Researcher: The target is an archaeal lipoate--protein ligase: MEQKNGILSAEYKVKGGKLLRCTLRLDNDVISSIKITGDFFMYPEEKIESLEKILTDVEMSEEKVRRKINDFFNSNVQVVGAGSEDFVKLIMSVSSD

The starting minibinder has 77 residues: NNLENVPMSPEARRGAESTLEEILAFMRKRMGLEGVSERESKIRILRELLAKAEKGRGLSREVRVAAREELERLERQ

Where do they meet?

Modeller: The binder's three helices and a loop cover target strand residues Phe41, Tyr43 and Val80, with the target's charged Lys13, Lys18, Arg21, Asp39 and Glu45 nearby. All structures and binding effects here are computed, with no experimental test.

Researcher: Binder Glu11, Glu22 and Glu62 form salt bridges with target Lys13, Lys18 and Arg21, respectively. Would E11K/E22D/E62D outcompete the starting design?

Modeller: Plausibly not; they look evenly matched, so the start remains the running best. Asp22 keeps its bridge while the other two vanish, suggesting those are dispensable or offset by new contacts from binder Thr19 and Ser60.

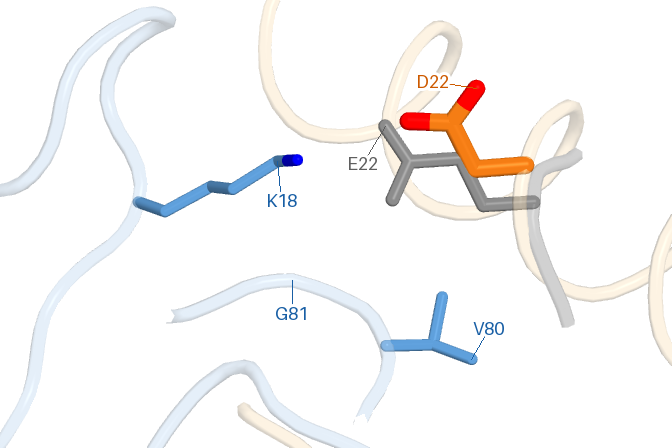
E22D near target Lys18, Val80 and Gly81, with the old side chain gray, the new one orange and target residues blue. Only one of the repeated predictions is pictured each time, with dashes for its possible hydrogen bonds; some don't hold up in repeat predictions, and the text doesn't count them.

Researcher: Binder Lys52 rests against target Glu45, Gly56 has no steady partner, and Gly58 grazes target Gly38 and Phe40. Would K52R/G56R/G58P be preferred?

Modeller: Yes, it is predicted to bind better and becomes the running best. Arg52 adds a salt bridge to target Glu45, and Arg56 brushes target Glu45 and Glu46. Charge pairing may help, as may loop stiffening by Pro58.

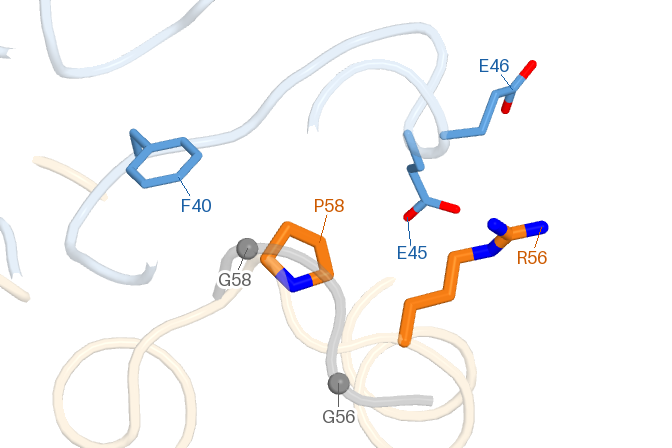
G58P and G56R near target Phe40, Glu45 and Glu46.

Researcher: Binder Ser18 and Pro58 graze target Lys18 and Phe40, respectively, and Val63 meets target Asp39. How would S18E/P58G/V63T fare?

Modeller: Likely worse than the running best. No reliable bound arrangement emerges; glycine may loosen the loop, but its effect cannot be separated from the others.

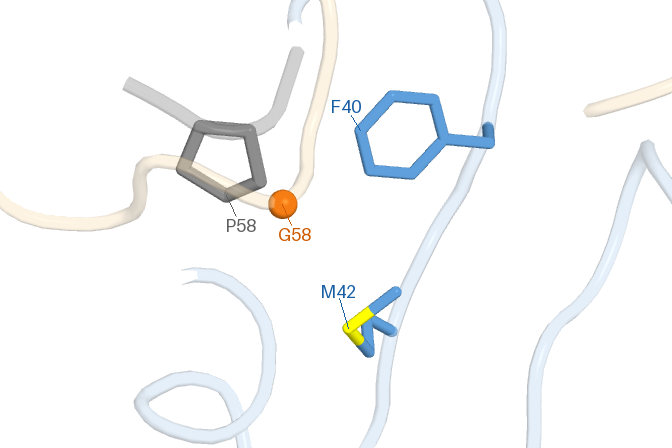
P58G near target Phe40 and Met42.

Researcher: Binder Phe26 nestles among target Phe41, Tyr43, Gln78 and Val80. Arg56 skims target Glu45 and Glu46, while Arg57 pairs with target Glu52. Is F26I/R56W/R57S tighter, looser or the same?

Modeller: Looser, by prediction, and its placement is uncertain. Losing both an aromatic ring and a salt bridge could explain that.

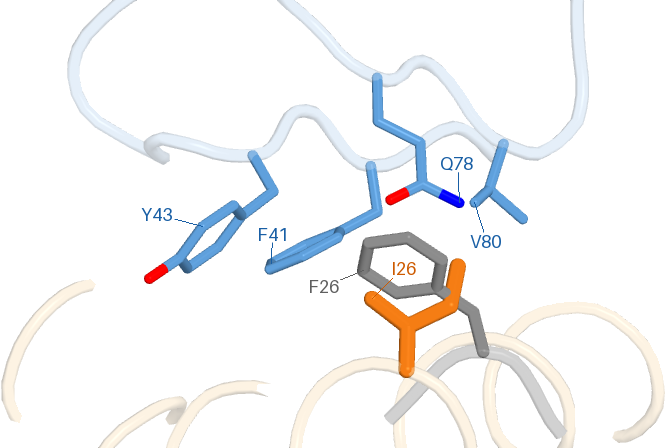
F26I near target Phe41, Tyr43, Gln78 and Val80.

Researcher: Binder Thr19 touches target Asp39, Met27 covers target Phe41, and Ser60 hydrogen-bonds to target Gly38 and Asp39. Does T19I/M27D/S60Y gain or lose affinity?

Modeller: It loses a great deal of predicted affinity, with no convincing complex. Aspartate may bury a charge against a ring, and tyrosine may be too large for serine's niche.

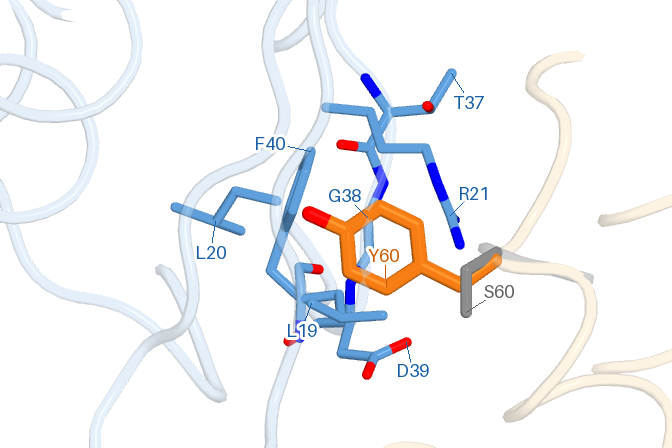
S60Y overlaid on the earlier design's pose, near target Gly38, Asp39 and Phe40.

Researcher: Binder Arg52 and Glu62 bridge to target Glu45 and Arg21, and Leu59 skims target Gly38, Phe40 and Phe41. Is R52L/L59M/E62M tolerated?

Modeller: No, modelled affinity falls. Met59 settles against target Phe41, but binder Met27 leaves that ring and both bridges disappear. The new packing apparently cannot compensate.

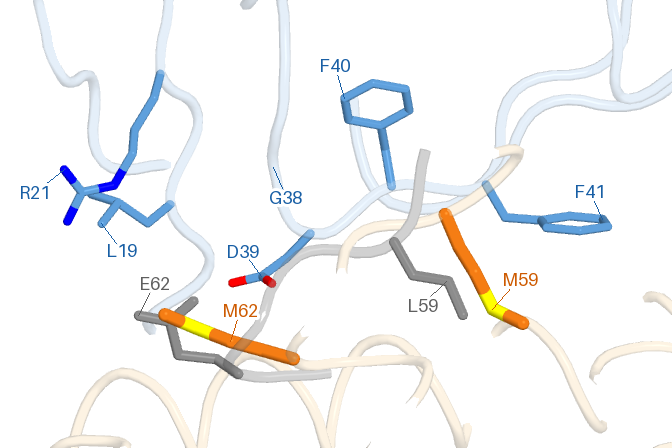
L59M and E62M near target Arg21, Asp39 and Phe41.

Researcher: Binder Arg14 grazes target Gly16, Phe26 sits by target Phe41 and Tyr43, and Val63 meets target Asp39. Would R14Y/F26E/V63T outcompete the running best?

Modeller: No, plausibly it would lose by a wide margin. Its position is unresolved, but glutamate probably suits Phe26's largely nonpolar surroundings poorly.

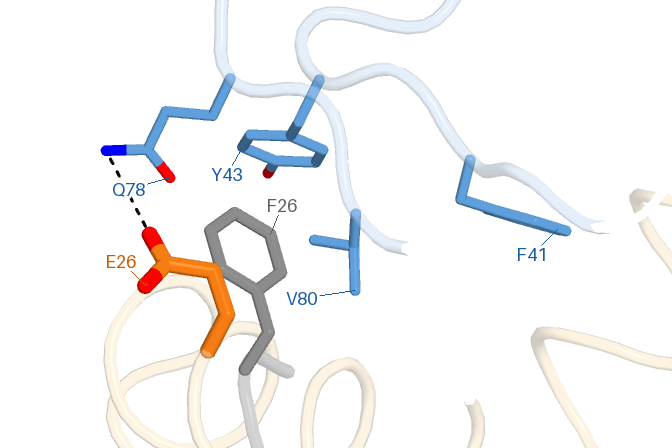
F26E near target Phe41, Tyr43, Gln78 and Val80.

Researcher: Binder Ile23 contacts target Phe41, while Arg56 and Arg57 face target Glu45, Glu46 and Glu52. Would I23M/R56D/R57Q be preferred?

Modeller: No, the running best is predicted to bind far better. The variant has no dependable fit; removing two positive charges and adding a negative one may cause repulsion from that acidic helix.

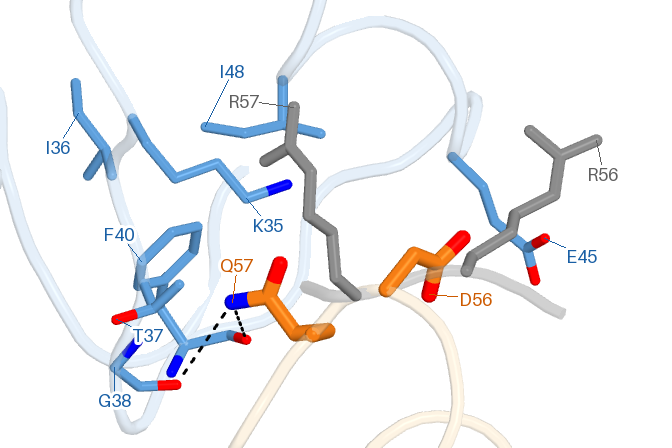
R57Q and R56D near target Lys35, Ile36, Glu45 and Ile48.

Researcher: Binder Gly15 lies lightly against target Gly16, Gly17, Lys18 and Asp39. Leu49 presses on target Phe41, which Leu59 grazes. How would G15Q/L49R/L59E fare?

Modeller: Likely worse, with no clear docking arrangement. Glutamine may crowd the target loop, and charged replacements for the leucines probably suit the ring poorly.

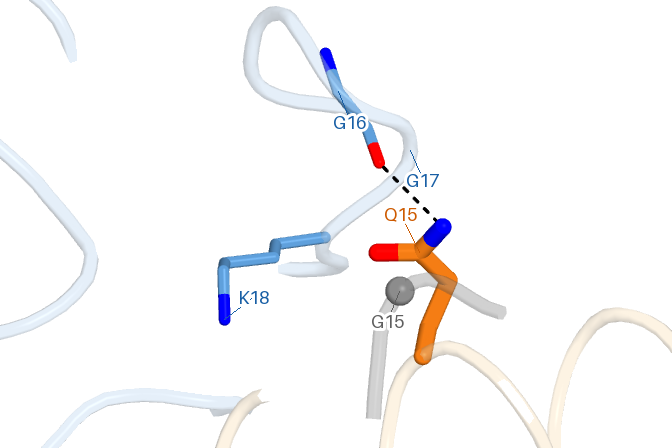
G15Q near target Gly16, Gly17 and Lys18.

Researcher: Binder Phe26 contacts target Phe41, Tyr43, Gln78 and Val80, and Leu59 skims target Phe41. What is the verdict on F26M/L59D?

Modeller: Looser, as computed. Met26 misses target Val80, Asp59 brushes target Asp39, and the binder shifts, losing its bridges to target Lys13 and Lys18. Poorer filling and like-charge repulsion could both contribute.

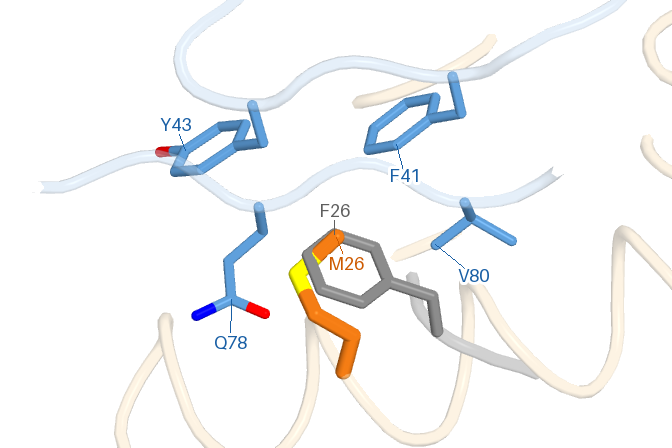
F26M near target Phe41, Tyr43, Gln78 and Val80.

Researcher: Binder Gly15 and Ala16 both graze target Asp39, and Leu49 leans on target Phe41. Does G15L/A16N/L49Y gain or lose affinity?

Modeller: It is expected to lose affinity. No trustworthy pose appears, but all three residues grow, so crowding is plausible.

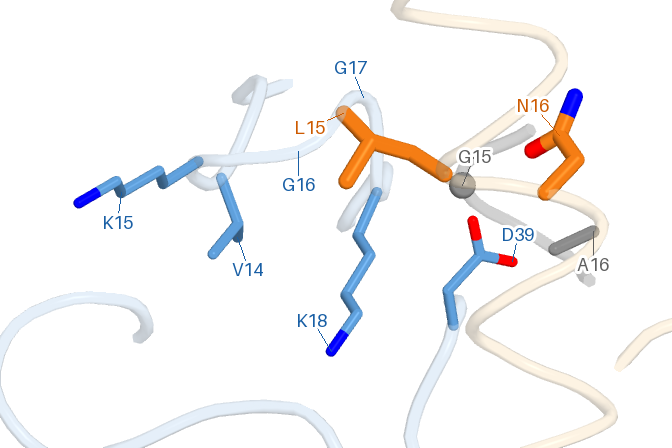
G15L and A16N overlaid on the earlier design's pose, near target Gly16, Gly17, Lys18 and Asp39.

Researcher: Binder Glu11 pairs with target Lys13, while Glu22 pairs with target Lys18 and hydrogen-bonds to the target's Gly81 backbone. Is E11Q/E22V tolerated?

Modeller: No, predicted affinity drops sharply, and the binder cannot be placed reliably. The earlier design with Lys11 and Asp22 holds level, which suggests that the acid at position 22 matters more.

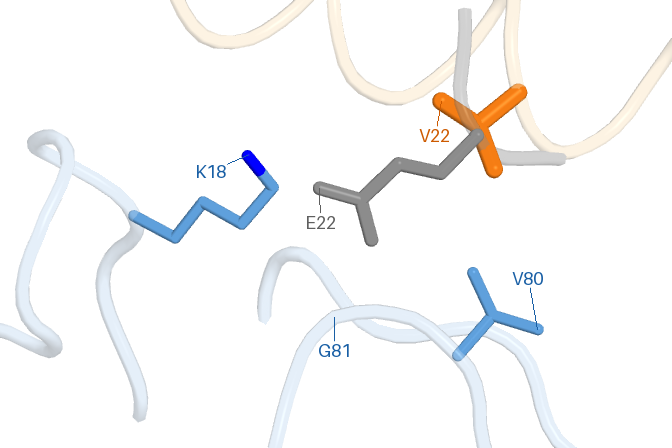
E22V near target Lys18, Val80 and Gly81.

Researcher: Binder Phe26 and Leu49 share target Phe41, and Arg52 bridges to target Glu45. Would F26L/L49I/R52M outcompete the running best?

Modeller: No, plausibly it would lose. Its contacts are uncertain, but hydrophobicity alone may not replace the original shapes and charge.

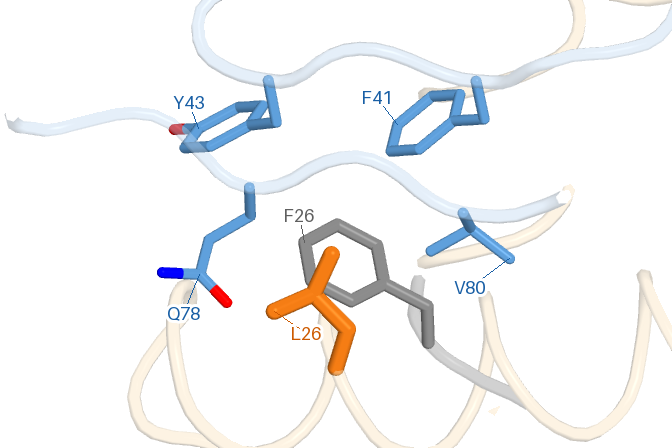
F26L near target Phe41, Tyr43, Gln78 and Val80.

Researcher: Binder Ala12 grazes target Gly17, while Ile23 rests on target Phe41 and Leu59 just reaches it. Would A12E/I23Y/L59I be preferred?

Modeller: Yes, it is predicted to bind far better and becomes the running best. Glu12 lies against target Leu19, Tyr23 meets target Phe41, and Ile59 has no steady contact. Binder Thr19 and Val63 also gain contact with Phe41, while binder Phe26 leaves it and Met27 moves to target Tyr43. Repacking around the new ring may help, though no substitution can take sole credit.

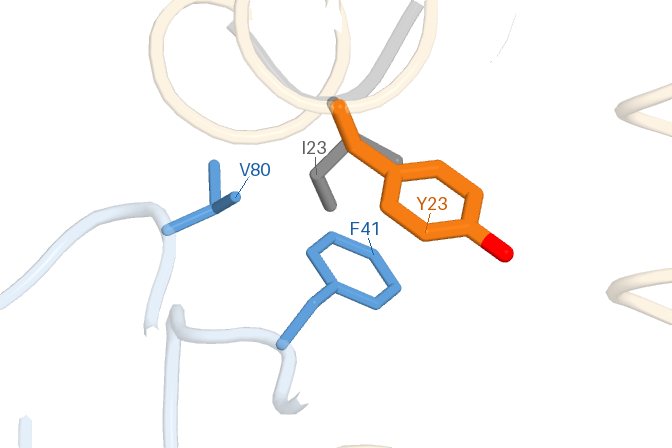
I23Y near target Phe41 and Val80.

Researcher: Binder Met31 and Ala66 make no lasting target contact. How would M31R/A66V fare?

Modeller: Likely better, and it becomes the running best. Arg31 only brushes target Glu45, and Val66 stays out of contact. The contacts explain little; charge attraction or better packing within the binder is possible.

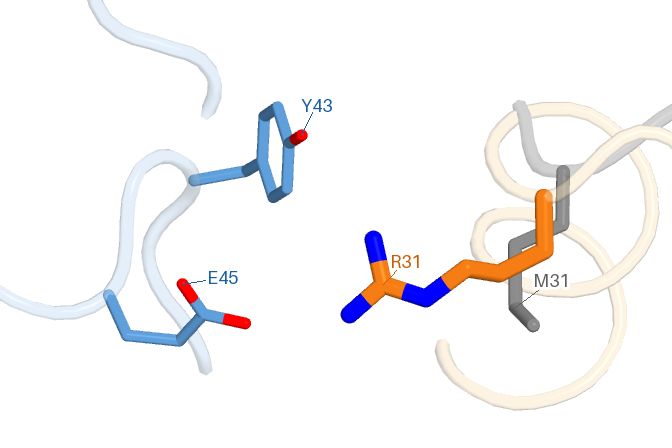
M31R near target Tyr43 and Glu45.

Researcher: Binder Ser37, Lys42 and Lys55 have no steady target partners. Is S37D/K42R/K55R tighter, looser or the same?

Modeller: About the same in the predictions, so the running best stays. Binder Glu22 gains a hydrogen bond to the target's Gly81 backbone, but the new residues remain off the interface, probably explaining the tie.

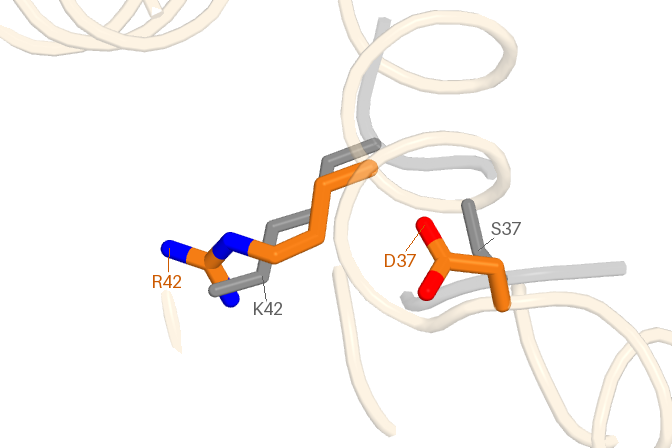
S37D and K42R, with no target residue close enough to draw.

Researcher: Binder Ser9, like Lys55, lacks a stable target contact. Is S9T/K55R tolerated?

Modeller: Yes, with predicted affinity essentially unchanged, and it is not carried forward. Binder Thr19 gains a hydrogen bond to target Lys18, but neither conservative replacement engages the target, which may be why little changes.

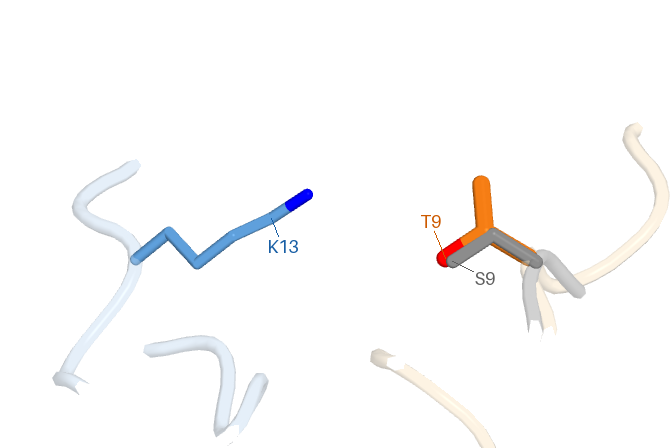
S9T near target Lys13.

Researcher: Which design is best overall?

Modeller: The one carrying A12E/I23Y/M31R/K52R/G56R/G58P/L59I/A66V. It has a confidently modelled interface and is predicted to bind far better than the start.

Its sequence is: NNLENVPMSPEERRGAESTLEEYLAFMRKRRGLEGVSERESKIRILRELLARAEKRRPISREVRVVAREELERLERQ

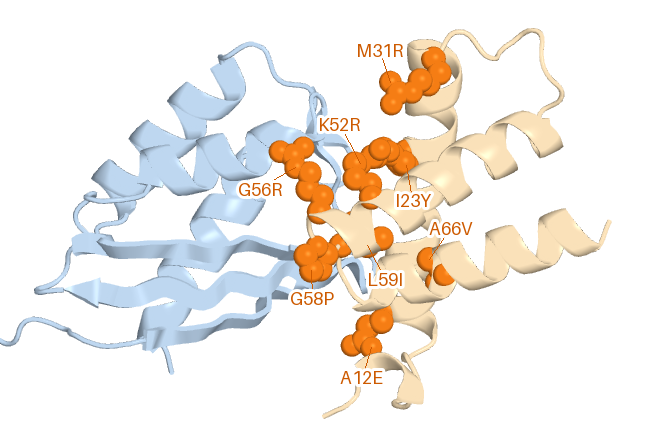
The final complex, with the target pale blue, the binder pale orange and side chains that differ from the start as orange spheres.

Researcher: What does this target want from a binder?

Modeller: The predictions favor an aromatic and hydrophobic center: binder Tyr23, Leu49 and Val63 around target Phe41, Phe26 against target Tyr43, Gln78 and Val80, and Met27 on target Tyr43. Small hydroxyl-bearing residues, binder Thr19 and Ser60, hydrogen-bond to target Asp39.

Around that center they favor complementary charges. Binder Glu12, Glu22 and Glu62 pair with target Lys13, Lys18 and Arg21, while binder Arg52 and Arg57 pair with target Glu45 and Glu52, perhaps steadied by binder Pro58.

Because the substitutions come in groups, single-position lessons remain inferences. Still, the predictions disfavor designs that replace binder Phe26, remove the acid at 22, enlarge Gly15 or Ser60, put charges at 27, 49 or 59, or strip the arginines facing the target's acidic helix.